Nanobody mutations against a bacterial DUF5615 domain-containing protein: computed binding, trial by trial

The target is a DUF5615 domain-containing protein from Bacteria, and the binder is a nanobody (VHH).

Target sequence: MTIWIDAHLSPAIATWISNTFGITALALRDVGLRDAEDLEIFEAAKAQGVIFITKDSDFVDLIDRLGIPPQIIWLTCGNTSTARLQEILSATLLEALELLQTGEALVEITGQVRDAL

Starting binder sequence: QVQLVESGGGLVQAGGSLRLSCAASGLTLSDYGLGWFRQAPGKEREFVAAILLSGYPFYADSVKGRFTISRDNSKNTQYLQMNSLKPEDTAVYYCAARQPNFGSITGGYDYWGQGTQVTVSS

Here is the predicted structure of the unmutated complex.
């Protein structure tokens, strides 16, 4: 399982995911795609069968039209600090990955904490 | 107790239109991922449409361009507008809602309606 992190997110998120969860996560700059167009990124992600984390709805449009692979984690939590995103992912990432393992093309993470109780 | 109730089904000629409604009680639909599924006689229930928490819709390939999912939060109701109906759309249609922590397209639906029959004659 390999995760790619879109360029609009801090590359530190990839390092933090790798360290915190023991899952290979790479920033787009580290796979040579920092300045690539969305379709080029999508096709590279497809070839590697990765899970792609992005805020960009263009990748949602691509997965809707073209299907898996890749699989998408779509962040709709708005503008967030890297620290806030780490908090959201600490609470949600493993469950999101479990849903994707059932064959879902996409999981949306809104940043809203589920109401307890 | 949560209840989802479908309405608006019926008999329609091929090429016609219907709008299905799903009224919710016991939950606030704007907090849930929403979907429509259908089941033809002798077949498995299949995905038709979903609307994510963000409002982004997804459709099965067989209905893309013909069906539109939407919701009206003021009425706590979701809708499925079905245009250009074909005999192959004949089925019982079910509305569904999933927990608000994640959006997914086809899985994780905890709440289901009882269904409404749609019959499309040739």
């Amino acid at each position: 399982m390999t995760i790619w992190i879109d360029a609009h997110l801090s590359p530190a998120i990839a390092t933090w995911i790798s360290n915190t969860f023991g899952i290979t996560a790479l920033a787009l700059r580290d796979v040579g795609l920092r300045d690539a167009e969305d379709l080029e990124i999508f096709e590279a992600a497809k070839a590697q069968g990765v899970i792609f984390i992005t805020k960009d709805s263009d990748f949602v449009d691509l997965i809707d039209r073209l299907g898996i692979p890749p699989q998408i984690i779509w962040l709709t939590c708005g503008n967030t600090s890297t620290a806030r995103l780490q908090e959201i992912l600490s609470a949600t990432l493993l469950e999101a990955l479990e849903l994707l393992q059932t064959g879902e093309a996409l999981v949306e993470i809104t940043g809203q904490v589920r109401d307890a109780l | 107790q949560v209840q989802l109730v479908e309405s608006g089904g019926g008999l329609v000629q091929a090429g016609g239109s219907l709008r299905l409604s799903c009224a919710a009680s016991g939950l606030t639909l704007s907090d849930y991922g929403l979907g429509w599924f259908r089941q033809a006689p002798g077949k498995e229930r299949e995905f038709v449409a979903a609307i994510l928490l963000s409002g982004y819709p997804f459709y099965a390939d067989s209905v893309k361009g013909r069906f539109t999912i939407s919701r009206d939060n003021s009425k706590n109701t979701q809708y499925l507008q079905m245009n250009s109906l074909k005999p192959e759309d004949t089925a019982v249609y079910y509305c569904a809602a999933r927990q608000p922590n994640f959006g997914s397209i086809t899985g994780g639906y905890d709440y289901w309606g009882q269904g409404t029959q749609v019959t499309v004659s040739s």

The structures and binding effects reported here are all computed predictions; none has been measured.

Trial 1. The mutation G103L, in CDR3 of the starting design (the first parent), sharply lowered computed binding and was dropped. In the parent, binder G103 paired backbone to backbone with target E108 through hydrogen bonding. With L103, the model no longer gave a reliable placement against the target. Glycine has no side chain to accommodate, so leucine's added bulk may have been the problem.

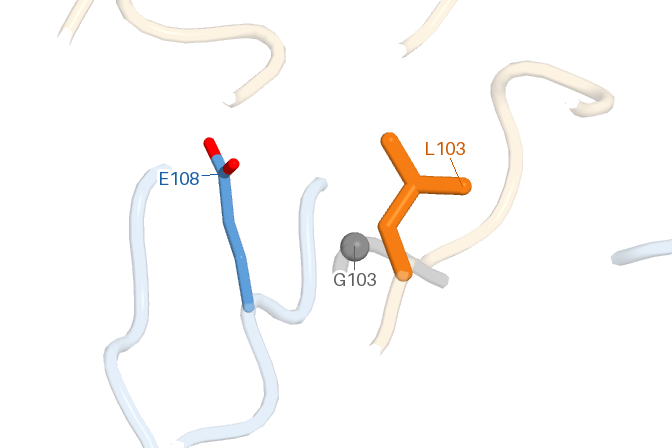
G103L in close-up, with the old side chain in gray, the new one in orange and target residue E108 in blue. Here and below, any dashes link polar atoms that lie close in one sampled model; the description keeps to bonds found in a majority of the models.

Trial 2. With G103F, computed binding again went down by a wide margin, and the parent stayed the starting design. The binder shifted in the model, F103 held no lasting contact with the target, and the backbone pairing with target E108 was gone. Binder N101 also lost its hydrogen bond to target R114. Phenylalanine, like leucine, is far larger than glycine, which probably made this position hard to fit.

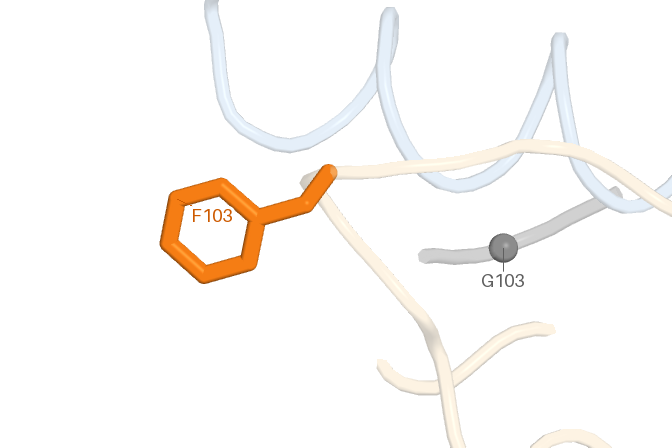
G103F in close-up, with the old binder laid onto the new pose and no target residue close enough to be drawn.

Trial 3. S54A/N101W, one mutation in CDR2 and one in CDR3, raised computed binding, and both were carried into the parent. A54 gave up the serine side chain's hydrogen bond to target E108 but kept the backbone one, and it lay against target W74 and T76. N101 had contacted only target R114; W101 covered V113 and R114 and paired with the backbone of T110. Tryptophan's broad aromatic surface plausibly suited this patch, though the two mutations were not tested apart.

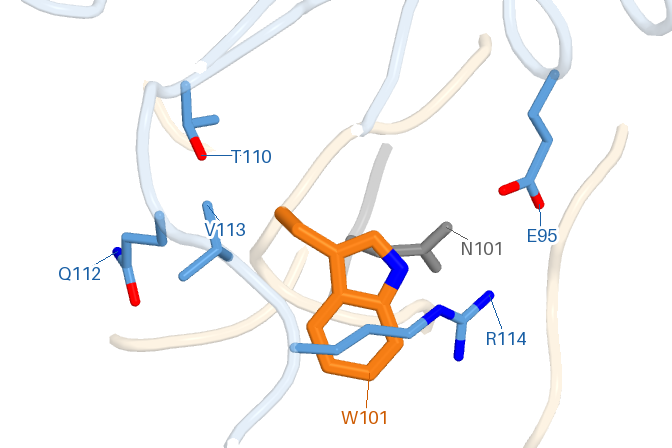
N101W in close-up, with target residues E95, T110, Q112, V113 and R114.

Trial 4. P100L/W101F, neighboring mutations in CDR3, brought computed binding down, so P100 and W101 were retained. The parent's P100 made a backbone hydrogen bond to target T110, whereas L100 had only a marginal contact with Q112. F101 still paired with the T110 backbone and touched target T92, Q112 and R114, but it no longer reached V113. Phenylalanine offers less aromatic surface than tryptophan, which may have contributed; the trial cannot say which mutation cost more.

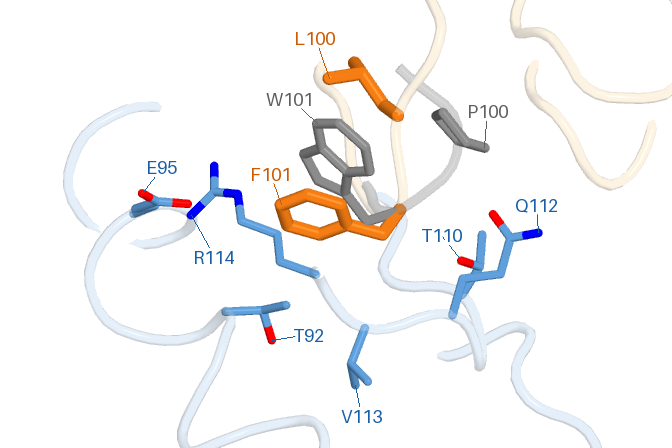
P100L/W101F in close-up, with target residues T92, E95, T110, Q112, V113 and R114.

Trial 5. G103S left computed binding essentially level, and glycine stayed in the parent. S103 preserved the backbone pairing with target E108 and added a hydrogen bond to the same residue. Elsewhere, binder W101 lost its contact with target V113. Serine is small and polar, which probably explains why it was tolerated where leucine and phenylalanine were not, but the extra hydrogen bond brought no predicted gain.

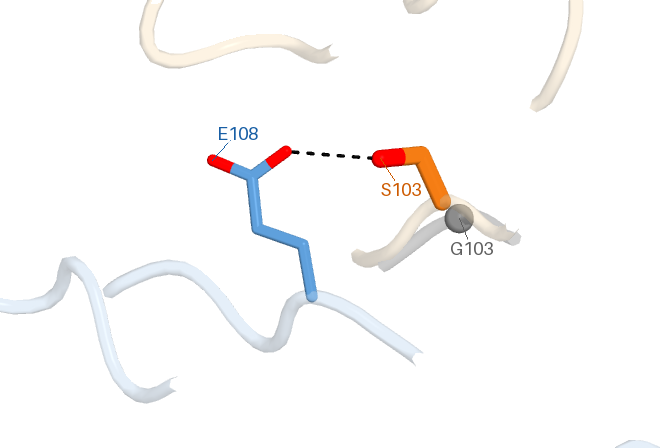
G103S in close-up, with target residue E108.

Trial 6. F102P, in CDR3, caused a steep drop in computed binding and was not kept. In the parent, the F102 ring rested against target E95, V107 and I109, a largely nonpolar surface. Once proline replaced it, the model could not place the residue with confidence. Proline is smaller and more rigid than phenylalanine, so it probably could not fill the same space.

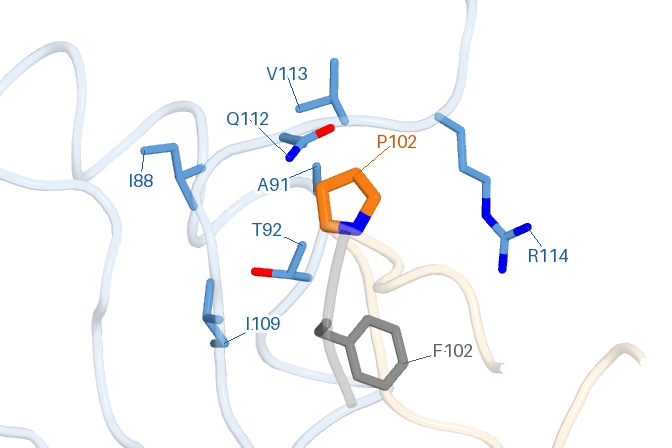
F102P in close-up, with the variant laid onto the earlier design's pose and target residues I88, A91, T92, I109, Q112, V113 and R114.

Trial 7. P57K/G103R, in CDR2 and CDR3, sent computed binding down heavily, leaving the parent as it was. P57 had made only a slight contact with target D64, while G103 supplied the backbone pairing with E108. Neither new residue was placed reliably. A lysine near an aspartate is reasonable on charge alone, so the large arginine at 103 is the likelier culprit given trials 1 and 2, although the pair was not separated.

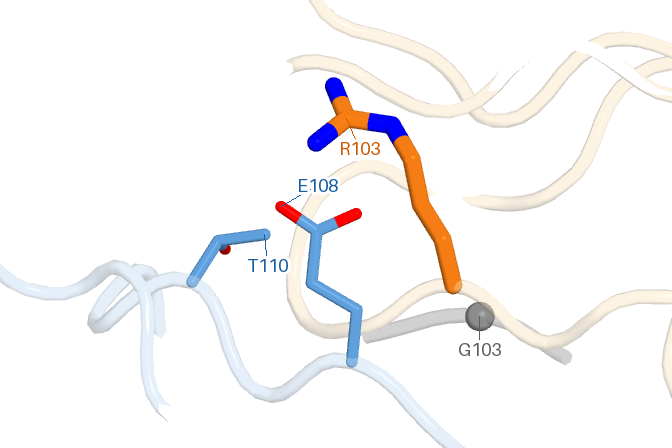
G103R in close-up, with target residues E108 and T110.

Trial 8. L53I/A54R, adjacent mutations in CDR2, produced no real change in computed binding, and neither was adopted. I53 kept the backbone hydrogen bond to target E108 and the contact with T110, adding contact with E108. R54 retained the alanine's contacts with target W74 and T76 and its backbone hydrogen bond to E108, while its side chain gained a hydrogen bond to the backbone of T76. Isoleucine closely resembles leucine in size and polarity, which fits the small effect.

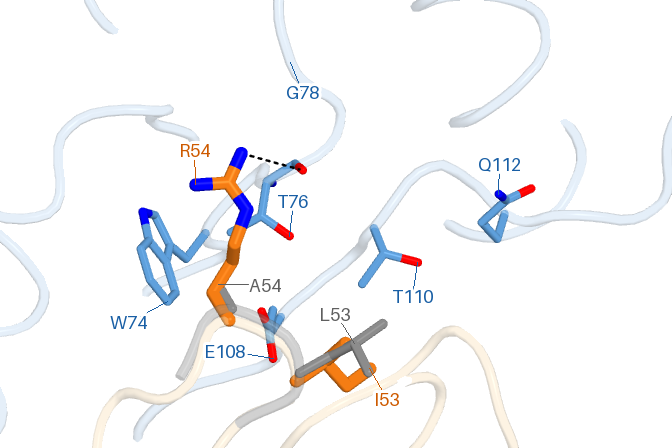
L53I/A54R in close-up, with target residues W74, T76, G78, E108, T110 and Q112.

Trial 9. Y56N/F102S, in CDR2 and CDR3, cut computed binding severely, and the parent was unchanged. Y56 had touched target V60, D61, D64 and W74 and hydrogen-bonded to D61; F102 had covered E95, V107 and I109. Neither replacement had a dependable placement. Both are smaller and more polar than the aromatic residues they replaced, so lost nonpolar contact is a likely cause, but the two effects cannot be told apart.

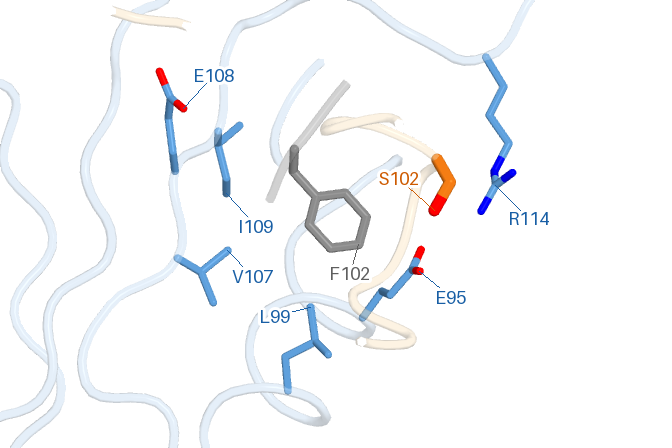
F102S in close-up, with the variant laid onto the earlier design's pose and target residues E95, L99, V107, E108, I109 and R114.

Trial 10. G103S/S104P, side by side in CDR3, made computed binding far weaker and went no further. In the parent, G103 paired with the backbone of target E108 and S104 rested against target E104; the variant gave no trustworthy placement for either position. Since G103S alone had been neutral on this same parent, suspicion falls on S104P. Proline's rigidity may have disturbed the loop.

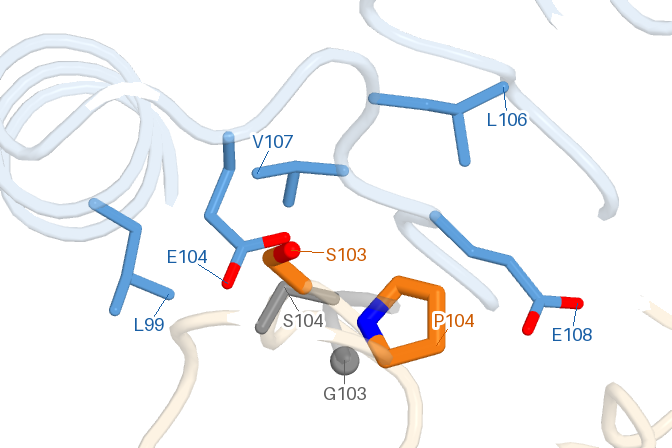
G103S/S104P in close-up, with the variant laid onto the earlier design's pose and target residues L99, E104, L106, V107 and E108.

Trial 11. G103S/I105G, also in CDR3, gave a large fall in computed binding, and the parent kept G103 and I105. The backbone of I105 had hydrogen-bonded to target E104, but the model placed neither mutated residue confidently. G103S had been harmless by itself here, which points toward I105G. Glycine makes a chain more flexible, so a less ordered loop is one possible explanation.

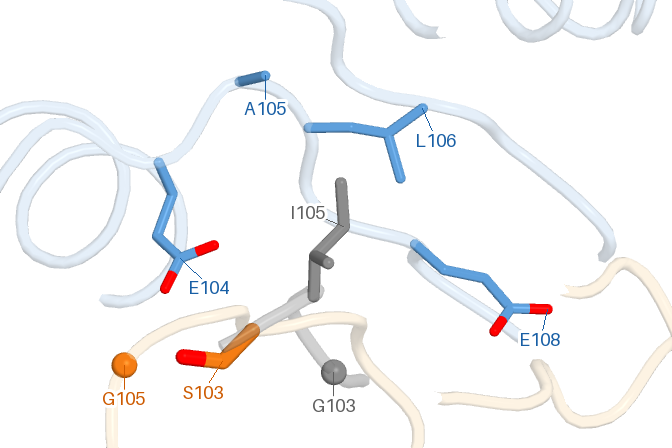
G103S/I105G in close-up, with the variant laid onto the earlier design's pose and target residues E104, A105, L106 and E108.

Trial 12. Y56R/T106Y, in CDR2 and CDR3, moved computed binding up, and both mutations joined the parent. R56 replaced the tyrosine's hydrogen bond to target D61 with salt bridges to D61 and D64, while still touching V60 and W74. Y106 lost the threonine side chain's hydrogen bond to target E104 but kept the backbone one and lay against that residue. Positive charge facing two aspartates is a plausible source of the gain, though Y106 may have shared in it.

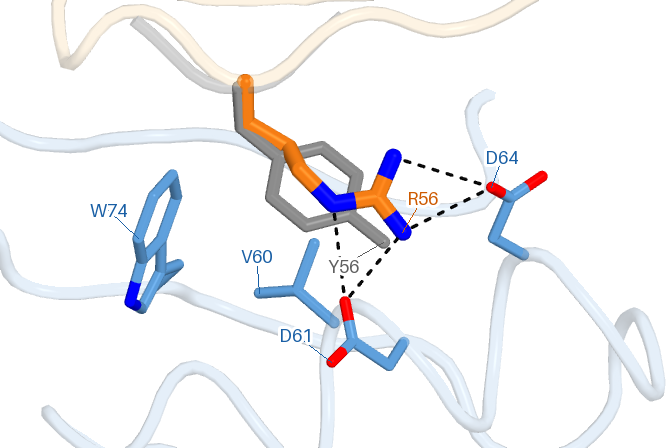
Y56R in close-up, with target residues V60, D61, D64 and W74.

Trial 13. G103S/Y106H, in CDR3, reduced computed binding, so the parent retained G103 and Y106. S103 again added a hydrogen bond to target E108, and H106 gained one to target E104 while keeping the backbone bond and the contact there. Some contacts appeared elsewhere and others vanished, including that of binder F102 with target A96. These mixed changes do not clearly explain the loss, and the trial does not assign it to either mutation.

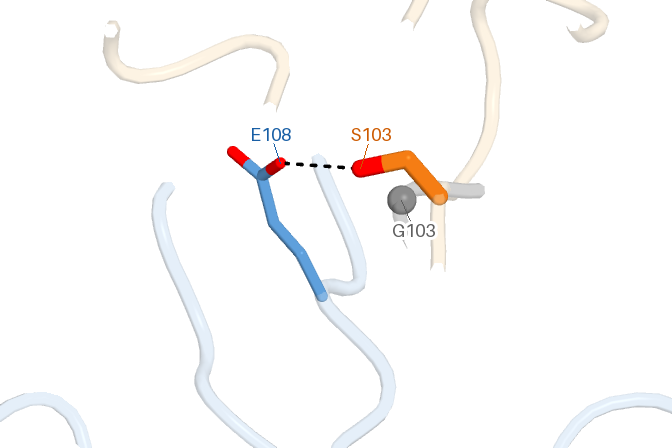
G103S in close-up, with target residue E108.

Trial 14. F102L, a single mutation in CDR3, increased computed binding and was carried forward. L102 gave up contact with target T92 but still covered E95, A96, L99, V107 and I109. Nearby, binder W101 gained a hydrogen bond to target E95 and backbone hydrogen bonding with T110. Leucine is nonpolar, as this patch seems to require, and its smaller size may have let W101 settle better.

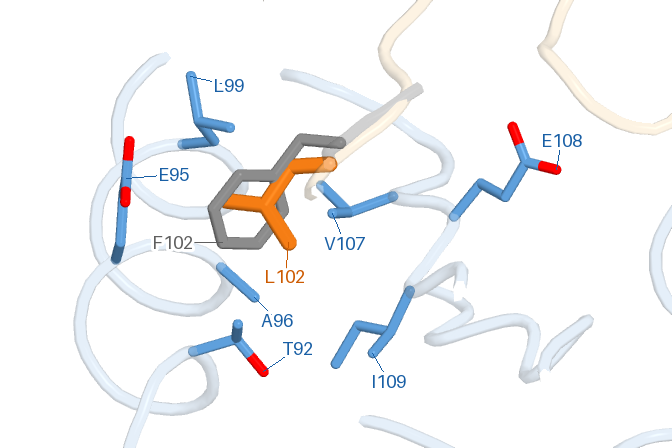
F102L in close-up, with target residues T92, E95, A96, L99, V107, E108 and I109.

Trial 15. F58Y/S104E, in CDR2 and CDR3, greatly diminished computed binding, and the parent did not change. Y58 gained a hydrogen bond to target D64 but lost contact with V60. The new glutamate at binder position 104 touched target L99 and sat near target E104, which carries the same negative charge. Binder W101 also lost its hydrogen bond to target E95. Charge repulsion probably contributed, but the share due to F58Y is unknown.

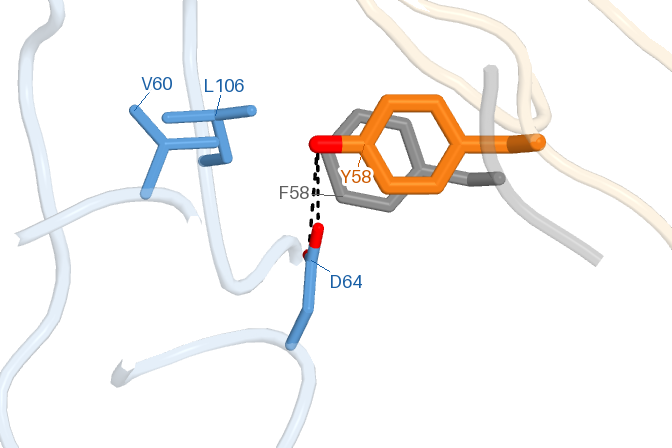
F58Y in close-up, with target residues V60, D64 and L106.

Trial 16. L52R/I105T, in CDR2 and CDR3, took computed binding down by a large amount and was left out of the parent. R52 formed a salt bridge with target D64 but abandoned the leucine's contacts with W74 and E108. Around it, binder A54 lost its backbone hydrogen bond to target E108, and binder R56 lost contact with W74. T105 kept the backbone hydrogen bond to target E104. Replacing a nonpolar residue with a charged one beside W74 probably hurt, though I105T could also have mattered.

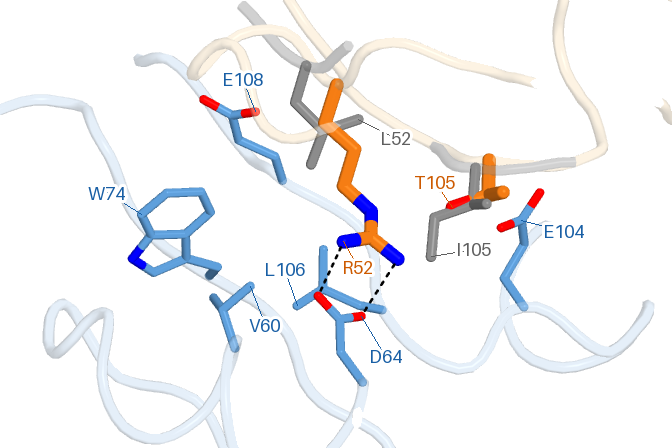
L52R/I105T in close-up, with target residues V60, D64, W74, E104, L106 and E108.

Trial 17. L52S/F58P, both in CDR2, led to a marked collapse in computed binding, and L52 and F58 remained. The leucine had covered target W74 and E108, and the phenylalanine V60 and D64. The model offered no convincing placement for either replacement. Both mutations removed nonpolar bulk, a probable reason for the loss, but their contributions were not separated.

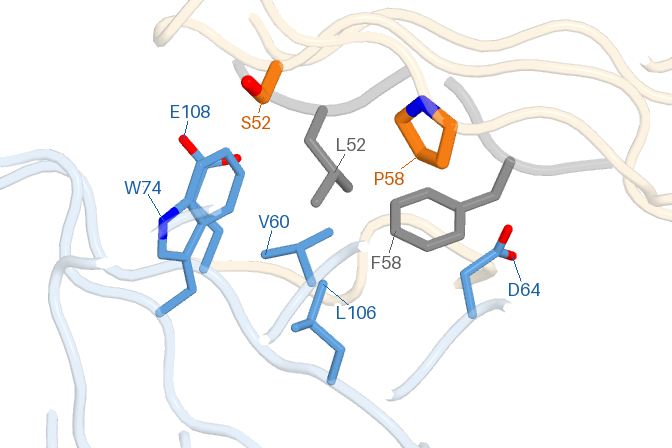
L52S/F58P in close-up, with target residues V60, D64, W74, L106 and E108.

Trial 18. R56K/Y106T, in CDR2 and CDR3, drove computed binding far down, and the parent held on to R56 and Y106. K56 kept the salt bridge to target D61 but not the one to D64. T106 regained a side-chain hydrogen bond to target E104 in place of the tyrosine's contact. Binder L102 also lost target L99 and V107. Lysine's weaker hold on the aspartate pair may have contributed, but the two mutations cannot be judged separately.

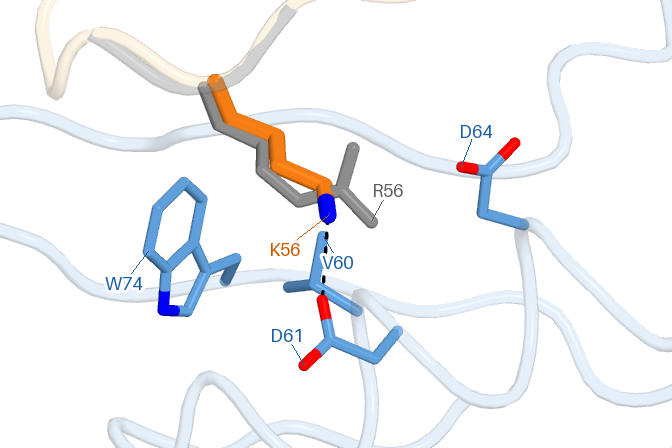
R56K in close-up, with target residues V60, D61, D64 and W74.

Trial 19. A54F, in CDR2, made computed binding drop steeply, and alanine stayed. F54 kept every contact the alanine had: target W74 and T76, plus the backbone hydrogen bond to E108. The losses lay in CDR3, where binder W101 left target V113 and binder L102 left L99 and V107. Size alone is not a sufficient explanation, because R54 was tolerated alongside L53I in trial 8, and the contacts do not settle the matter.

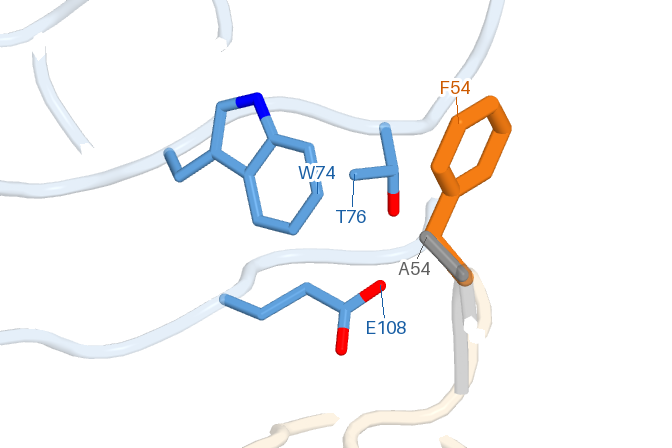
A54F in close-up, with target residues W74, T76 and E108.

The best design overall was the parent set in trial 14, which carried S54A, Y56R, N101W, F102L and T106Y. Its computed binding was far above that of the starting design.

Final binder sequence: QVQLVESGGGLVQAGGSLRLSCAASGLTLSDYGLGWFRQAPGKEREFVAAILLAGRPFYADSVKGRFTISRDNSKNTQYLQMNSLKPEDTAVYYCAARQPWLGSIYGGYDYWGQGTQVTVSS

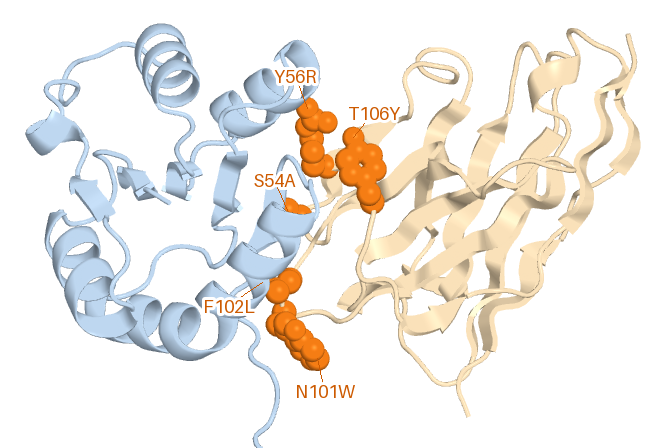
The whole final complex, with the target in pale blue, the binder in pale orange and the side chains that differ from the start as orange spheres.

What this target wants from a binder

The predictions favor a nonpolar residue at binder position 102, facing target A96, L99, V107 and I109. Leucine did better than phenylalanine; proline failed, as did serine in a paired trial. Position 101 appears to suit tryptophan, which reaches target T110, V113 and R114, although its arrival and its replacement by phenylalanine were both tested in pairs.

In CDR2, position 56 favors arginine opposite target D61 and D64, with lysine looking weaker, again from paired trials. Leucine at 52 and phenylalanine at 58 are best left as nonpolar cover for target W74 and V60. Position 54 is well served by alanine; phenylalanine was costly there.

Position 103 needs to stay small so that its backbone can pair with target E108. Glycine and serine were equivalent when compared directly, while leucine and phenylalanine failed outright and arginine failed in a pair. Along 104 to 106, the predictions favor keeping serine, isoleucine and tyrosine near target E104. A negative charge at 104 is best avoided, and proline at 104 and glycine at 105 look risky.

A broader lesson is that an added hydrogen bond or salt bridge did not ensure stronger predicted binding, as S103 and R52 showed. Preserving nonpolar cover and the backbone pairing mattered at least as much in these predictions.